A lone arginine stood out among the largely hydrophobic and small polar residues of this site on the co-chaperonin GroES from Cyanophyceae. All structures and outcomes here were computed rather than measured, with each effect based on a model's assessment of the predicted interface.

Target sequence: MAAVSLSVSTVQPLGDRVFVKVSAAEEKTAGGIFLPDNAKEKPQVGEIAAIGPGKRNDDGSRQDPEVKIGDKVLYSKYAGTDIKLGSEEYVLLSEKDILAIVQ

Starting minibinder, 93 residues: SSEAEREMMRKVAELAEKYRDEYPKEDIRELLHVLAQAIMQDLKEAAREGATEEDVREALEEFRSDNPKYSKVLKEFVEISLEFYRKLLEELQ

Backbone model:
Amino acid sequence: MAAVSLSVSTVQPLGDRVFVKVSAAEEKTAGGIFLPDNAKEKPQVGEIAAIGPGKRNDDGSRQDPEVKIGDKVLYSKYAGTDIKLGSEEYVLLSEKDILAIVQ
Amino acid sequence: SSEAEREMMRKVAELAEKYRDEYPKEDIRELLHVLAQAIMQDLKEAAREGATEEDVREALEEFRSDNPKYSKVLKEFVEISLEFYRKLLEELQ
Repeated sequence: MAAVSLSVSTVQPLGDRVFVKVSAAEEKTAGGIFLPDNAKEKPQVGEIAAIGPGKRNDDGSRQDPEVKIGDKVLYSKYAGTDIKLGSEEYVLLSEKDILAIVQ
Repeated sequence: SSEAEREMMRKVAELAEKYRDEYPKEDIRELLHVLAQAIMQDLKEAAREGATEEDVREALEEFRSDNPKYSKVLKEFVEISLEFYRKLLEELQ
């Protein structure tokens, strides 16, 4: 009996895009998390599940991603493009949508 | 399987352009690109494990039903994915 399930382990976003697993509950550090003064949207916490190769510069070189798989990140709740895969929810973001690494 | 993969990615890119105006706030092109990569890998494994086309269709329709916001574009995505799966099954013969 074959069970077909969708997996994100082989996903390779392009450029500076990242695929983030959305946390079911808002995560806070022991001391809390301070929002930037200009943030108008509630932040969301998620875990990096896949990353692109980095933004490509005009000269063909790449800017290495500043996040890595497994990082917990804060991002704007309404940023990106969300999709549900099985029992989990994911969001596709650009690096600019990431507010902080909380680990 | 290289030819089948290129055809799937081409059809997915065309599908994203067809629905671009229907999803103006979403990055539908990148979403479908990422989904196609995941689906192709999952379907290769399903083929090796002996899943039938009907098993695969059922799983893909469940995925579609979990994402009602994208139901229209995913309806076509399911058919593109099944076309890819049929080619995988032919190659395993």

That arginine, the target's Arg17, formed a salt bridge with Asp27 in a loop of the starting binder. The binder's second helix ran along the target's N-terminal stretch, from Leu14 back to Ser5. Its third helix and the following loop met the target's Val4 and Leu6 and the strand from Asp82 to Leu85. Each variant was made from the best design at that point, called the template, and compared with it.

## Variant 1: Glu49Asp

Glu49Asp, at the end of helix 2, was predicted to bind better. The glutamate had only grazed the target's Ala2 and Ala3, and the shorter aspartate kept the charge without any lasting contact. The contacts did not explain the gain. Asp49 entered the template.

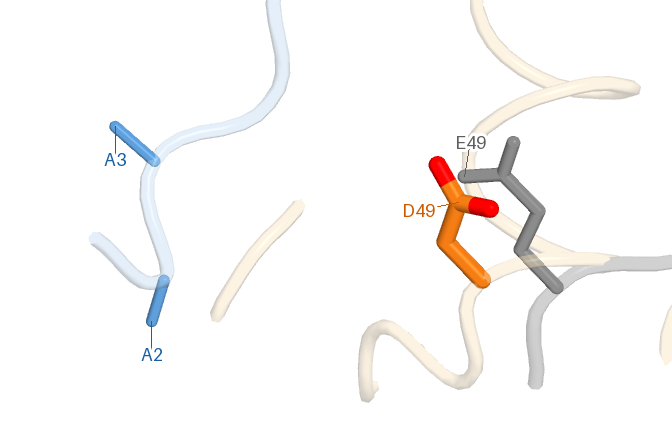
Glu49Asp near the target's Ala2 and Ala3, with the old side chain in gray, the new one in orange and target residues in blue. The close-ups each come from a single predicted structure, whose polar contacts are dashed; the discussion ignores those that don't recur across predictions.

## Variant 2: Val56Leu

In helix 3, Val56Leu was expected to reduce affinity and was dropped. Valine had brushed the target's Val4, whereas leucine found no steady partner. Elsewhere, the binder's Asp42 lost a hydrogen bond to target Ser7, and its Ala46 and Phe63 came away from target Val4 and Lys84, respectively. The larger side chain may have shifted how the helices sat together.

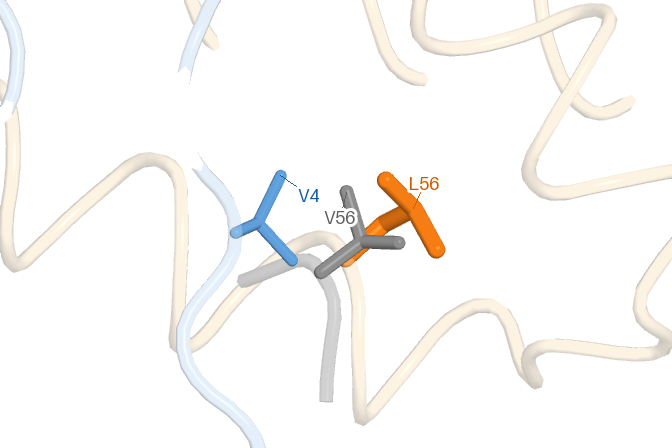
Val56Leu shown with the target's Val4.

## Variant 3: Asp42Asn

Asp42Asn, in helix 2, was predicted to boost binding and was carried forward. Like the aspartate, asparagine rested against the target's Leu6 and hydrogen-bonded to the backbone of Ser7, although it gave up the other contacts with that serine. A neutral amide has the same reach, can both donate and accept hydrogen bonds, and costs less to remove from water, which may have suited this uncharged stretch.

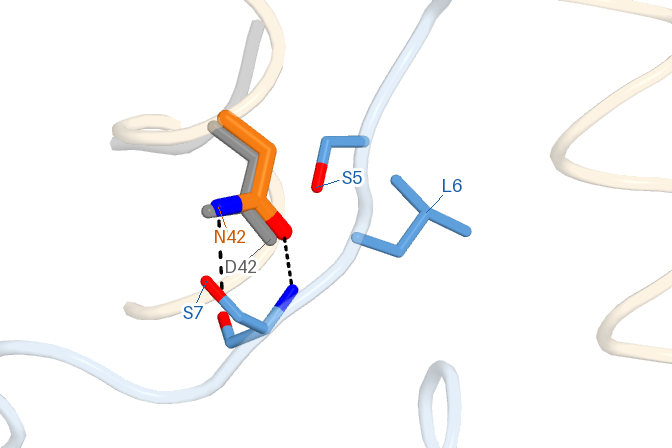
Asp42Asn beside the target's Ser5, Leu6 and Ser7.

## Variant 4: Ala46Val

Ala46Val was predicted to be damaging, so the template kept alanine. Both residues lay against the target's Val4 from helix 2, and the added bulk brought no new partner. Meanwhile, binder Asp27 lost contact with target Leu92, as did binder Ala38 with target Val8. A branched side chain may have been too large for this close approach.

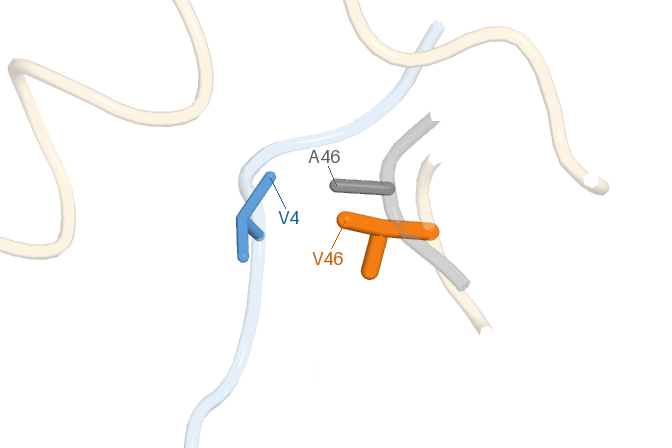
Ala46Val next to the target's Val4.

## Variant 5: Gln41Asn

The helix 2 edit Gln41Asn was predicted to be tolerated, with little change in binding. Glutamine had only skimmed the target's Ser9, while asparagine hydrogen-bonded to it and to the backbone of Thr10. These bonds may have done little more than replace bonds to water. The template stayed as it was.

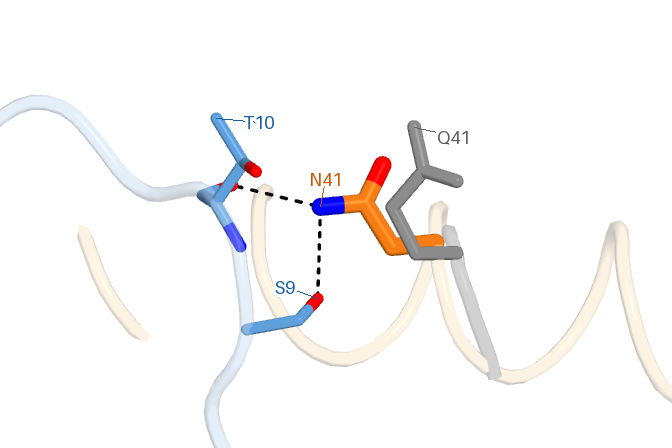
Gln41Asn with the target's Ser9 and Thr10.

## Variant 6: Phe63Leu

Phe63Leu, in helix 3, left predicted binding about level and was not adopted. The ring had lain against the target's Leu6, Ile83, Lys84 and Leu85. Leucine retained only Leu6 and Leu85, but the binder's Leu35 now also reached target Leu85. A smaller hydrophobic residue therefore seemed sufficient, perhaps with help from Leu35.

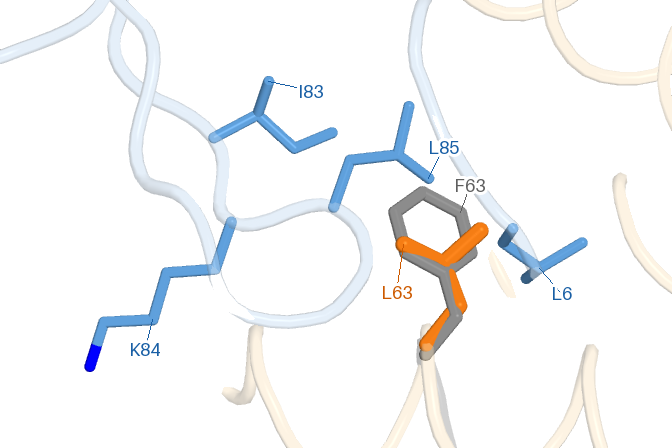
Phe63Leu among the target's Leu6, Ile83, Lys84 and Leu85.

## Variant 7: Asn42Glu

Asn42Glu was predicted to diminish binding sharply, and asparagine stayed. Glutamate touched the target's Ser5 and Leu6 but lacked the hydrogen bond to the Ser7 backbone. The binder also lost packing against target Val4, Val8 and Leu92, although its Tyr70 gained a bond to the backbone of target Asp82. The restored charge and extra length probably fitted poorly so near the target's main chain.

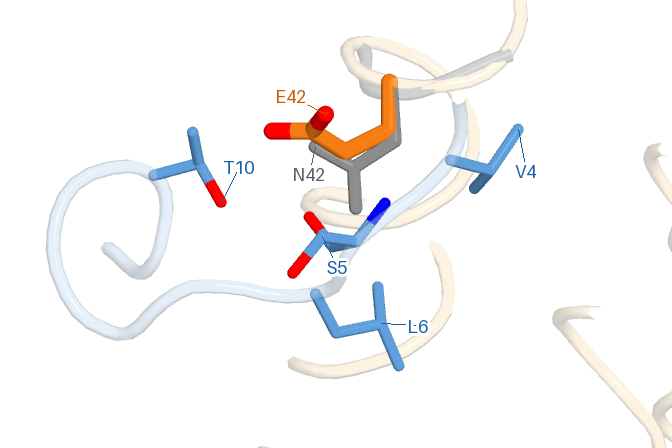
Asn42Glu with the target's Val4, Ser5, Leu6 and Thr10, the old binder laid onto the new pose.

## Variant 8: Ala51Leu

With Ala51Leu, in the loop between helices 2 and 3, the design was predicted to bind far worse. Alanine had lightly touched the target's Ala2 and Val4, and leucine settled against Ala2. The binder's Gln41 and Asn42 gained contacts with target Thr10 and Ser5, but packing on target Val4, Val8 and Leu92 was lost. Leucine may have pushed the target's N-terminal stretch into a poorer arrangement. Ala51 was retained.

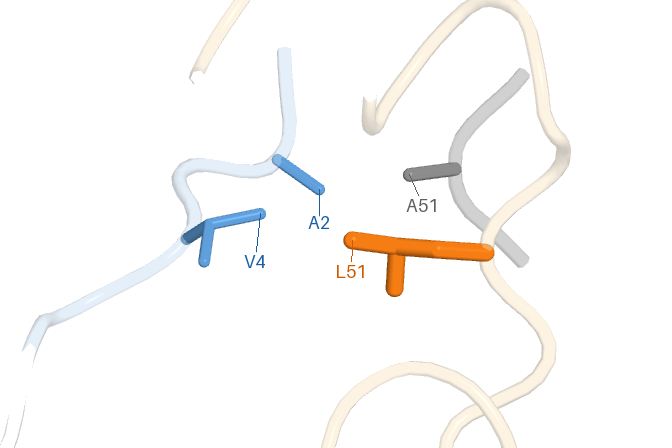
Ala51Leu near the target's Ala2 and Val4.

## Variant 9: Glu30Leu

Glu30Leu, early in helix 2, was expected to reduce affinity greatly and was discarded. Leucine kept the glutamate's packing against the target's Pro13, Leu14, Arg17 and Leu92 but could not make its hydrogen bond to the Leu14 backbone. Binder Asp27 also left target Leu92, while binder Asp66 gained contact with target Lys84. A bulky nonpolar group may have covered polar backbone and the arginine without offering either a partner.

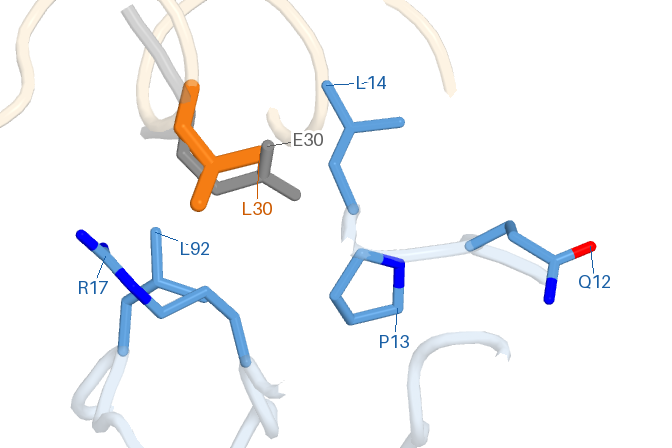
Glu30Leu with the target's Gln12, Pro13, Leu14, Arg17 and Leu92.

## Variant 10: Ala38Trp

Ala38Trp, midway along helix 2, was predicted to bind worse and was not kept. Alanine had sat against the target's Val8, whereas tryptophan reached Leu85. The binder's Glu30 gained a salt bridge to target Arg17 but lost its bond to the Leu14 backbone, and both it and binder Asp27 left target Leu92. The large ring seemed to fit only at the expense of contacts farther along the helix.

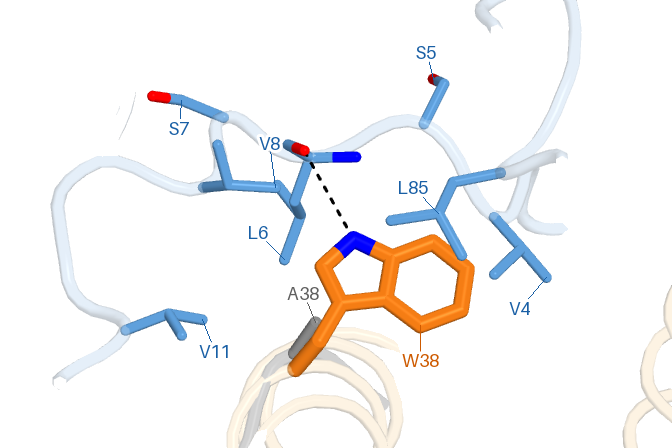
Ala38Trp with the target's Val4 through Val8, Val11 and Leu85.

## Variant 11: Asn67Asp

In the loop after helix 3, Asn67Asp was predicted to be severely damaging and was rejected. Asparagine had nestled against the target's Ile83 and Lys84 and hydrogen-bonded to the Lys84 backbone. The variant could not be placed reliably on the target, so its contacts were unknown. Aspartate has nearly the same shape, which pointed to the added charge or the missing hydrogen bond donor as the cause.

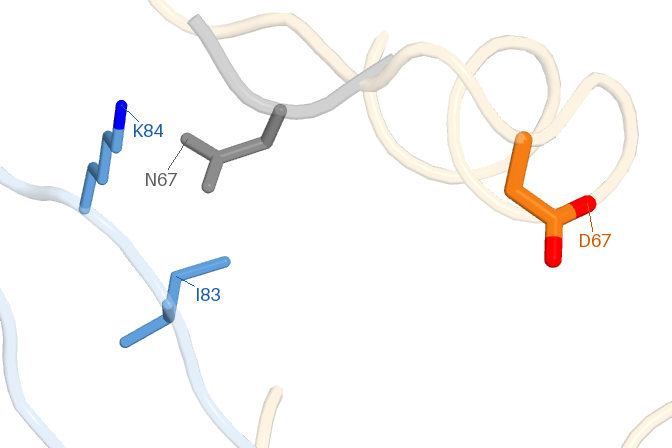
Asn67Asp beside the target's Ile83 and Lys84, the variant laid onto the earlier design's pose.

## Variant 12: Val34Trp + Asn42Tyr + Leu60Met

Together, Val34Trp + Asn42Tyr + Leu60Met were predicted to diminish binding greatly, and none was kept. In the template, Val34 fitted against the target's Val11, Pro13 and Phe19, Asn42 held the target's Ser7 backbone, and Leu60 in helix 3 just reached target Leu6. No dependable arrangement emerged for the variant. Crowding by the aromatic rings on helix 2 was plausible, but no single edit could be blamed.

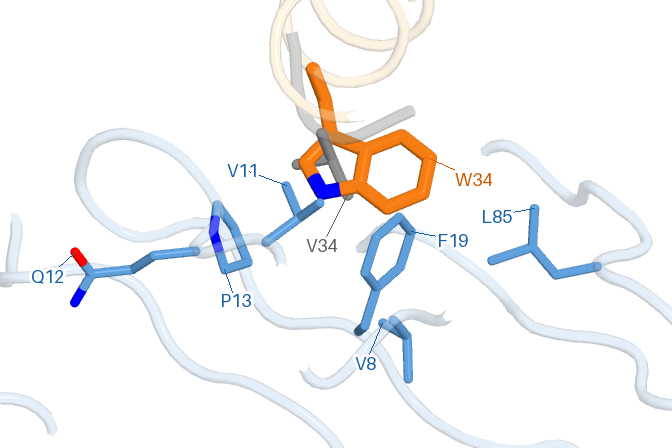
Val34Trp with the target's Val8, Val11, Gln12, Pro13, Phe19 and Leu85.

## Variant 13: Ala38Met + Glu58Trp + Asp66Glu

Ala38Met + Glu58Trp + Asp66Glu was expected to reduce affinity, leaving the template unchanged. Methionine extended the alanine's contact with target Val8 to Ser7 and Leu85. In helix 3, position 58 had no stable partner before or after, while position 66 traded a faint touch on target Lys84 for a hydrogen bond to the Gly86 backbone. The binder gained packing on target Ser9, but its Asp27 and Phe63 left target Leu92 and Lys84. Bulk at position 38 may again have been costly, though the edits were not separated.

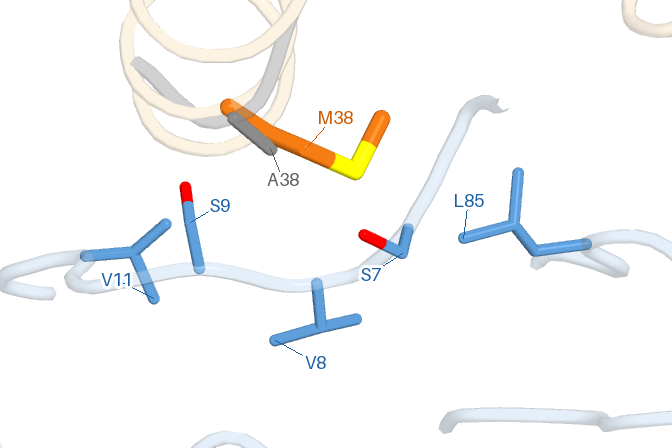
Ala38Met with the target's Ser7, Val8, Ser9, Val11 and Leu85.

## Variant 14: Glu30Gly + His33Tyr + Gln41Asn

The helix 2 combination Glu30Gly + His33Tyr + Gln41Asn was predicted to be advantageous and became the template. Glycine gave up the glutamate's hydrogen bond and only brushed the target's Leu14 and Leu92. Tyrosine lay on Leu14 as histidine had, now joined by the binder's Arg29. Asn41 again bonded to target Ser9 and the Thr10 backbone, while binder Ala38 lost contact with target Val8.

Gln41Asn alone had been neutral, so the gain presumably involved the other edits or the combination. The result also suggested that Glu30Leu had suffered more from its nonpolar bulk than from the missing hydrogen bond.

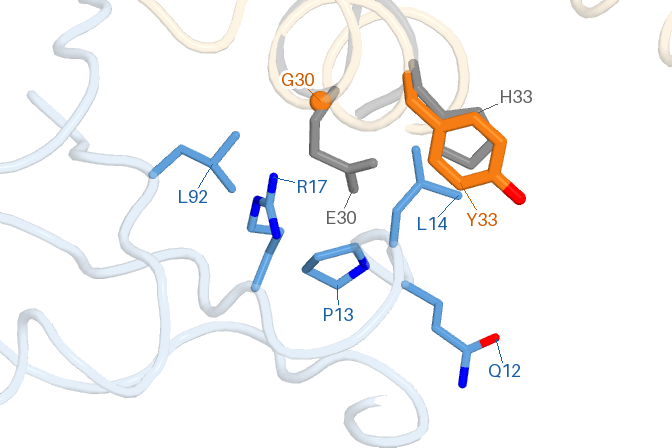
Glu30Gly and His33Tyr with the target's Gln12, Pro13, Leu14, Arg17 and Leu92.

## Variant 15: Asp55Glu

Asp55Glu, in helix 3, was predicted to be tolerated without benefit and was not carried forward. Aspartate had made glancing contact with the target's Ala2 and Val4, and the longer glutamate leaned on Met1. A contact at the probably mobile tip of the chain appeared to be worth little.

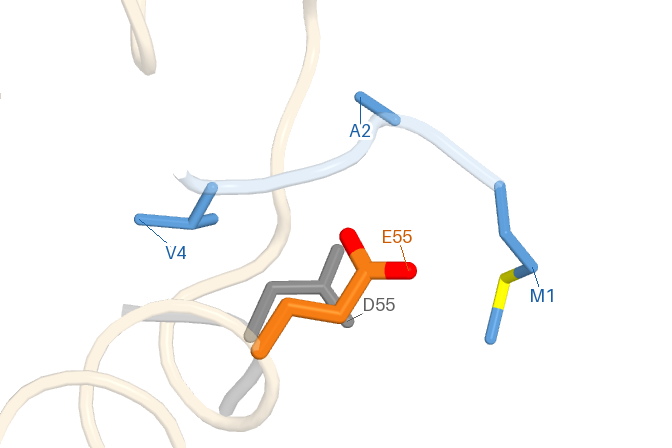
Asp55Glu near the target's Met1, Ala2 and Val4.

## Variant 16: Asn42Leu

Asn42Leu was predicted to bind worse, so asparagine remained. Leucine touched the target's Met1 and Ser7 instead of Leu6, and the hydrogen bond to the Ser7 backbone disappeared. The binder's Asn41 exchanged its earlier bonds for a different one to target Thr10, and its Phe63 left target Leu6. Similar size was apparently not enough without a polar tip to hold the target's backbone.

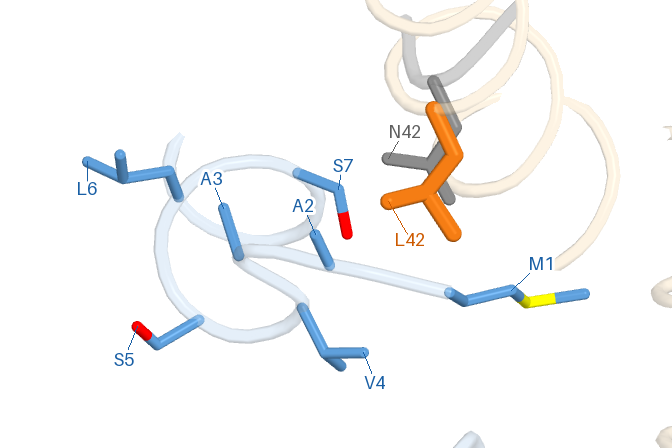
Asn42Leu alongside the target's Met1 through Ser7.

## Variant 17: Glu26Arg

The charge reversal Glu26Arg, in the loop before helix 2, was expected to leave affinity essentially unchanged. Arginine kept the glutamate's contact with target Thr81 and added a hydrogen bond to the Gly80 backbone and a salt bridge to Asp82. The binder's Lys69 and Tyr70 also gained bonds to that aspartate. Competition from water may have offset these polar additions, and the template kept Glu26.

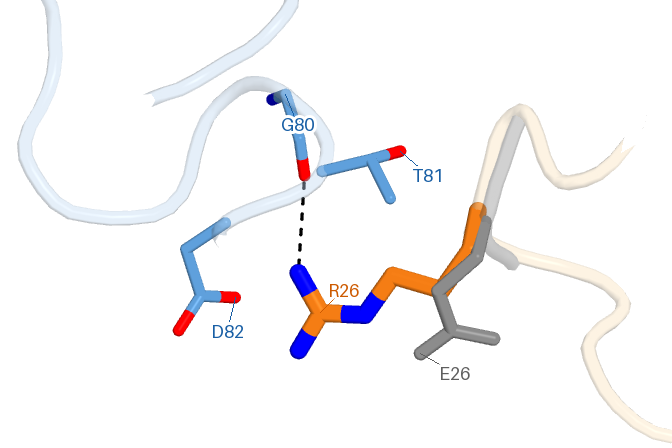
Glu26Arg with the target's Gly80, Thr81 and Asp82.

## Variant 18: Asn67Val

Asn67Val was predicted to diminish binding severely and was set aside. Valine's side chain could not reproduce the asparagine's hydrogen bond to the backbone of target Lys84, and the modelled complex was too uncertain to show whether packing on Ile83 and Lys84 survived. With both a charged and a nonpolar replacement faring so poorly, the amide itself seemed to matter.

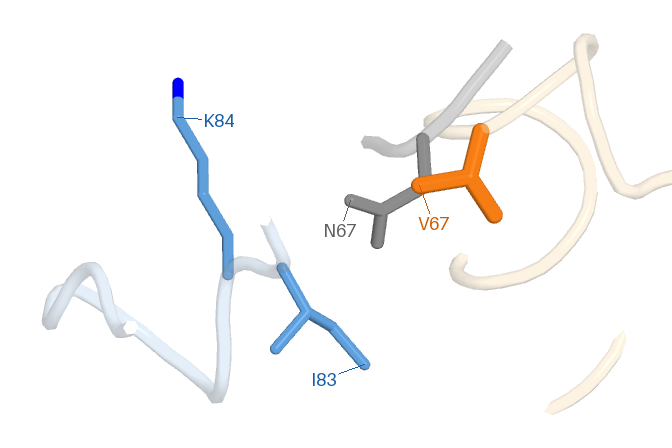
Asn67Val beside the target's Ile83 and Lys84.

## The resulting design

The best design was variant 14, which carried Glu30Gly + His33Tyr + Gln41Asn + Asp42Asn + Glu49Asp. It was predicted to bind far better than the starting design, and its interface was modelled with confidence.

Final sequence: SSEAEREMMRKVAELAEKYRDEYPKEDIRGLLYVLAQAIMNNLKEAARDGATEEDVREALEEFRSDNPKYSKVLKEFVEISLEFYRKLLEELQ

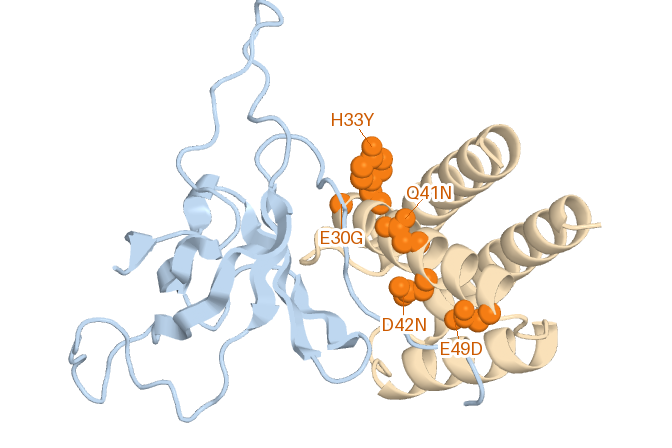
The whole final complex, with the target in pale blue, the binder in pale orange and side chains that differ from the start as orange spheres.

## What the target wanted

The predictions favored short, neutral amides that hydrogen-bonded to the target's backbone: binder Asn42 to Ser7 and binder Asn67 to Lys84. Asparagine outperformed aspartate, glutamate and leucine at position 42, and aspartate and valine at position 67.

Hydrophobic packing surrounded these bonds. The binder's Leu31, Leu35 and Tyr70 covered target Ile83, its Val34 met target Val11, Pro13 and Phe19, and its Ile39 and Phe63 met target Leu6, with leucine also acceptable at 63. Binder Asp27 paired with target Arg17, and binder Gln37 bonded to the target's Gln12 backbone. Apart from position 63, these were never edited individually, so their value was inferred from the structures. Along helix 2, the binder's Gly30, Tyr33 and Asn41 were favored as a set.

Aspartate was preferred at binder position 49 for no evident reason, while extra contacts from single edits at 26, 41 and 55 brought no predicted gain. The predictions argued against leucine at binder position 30 and against enlarging Ala38, Ala46, Ala51 or Val56, where small side chains appeared to leave room for the target's N-terminal stretch.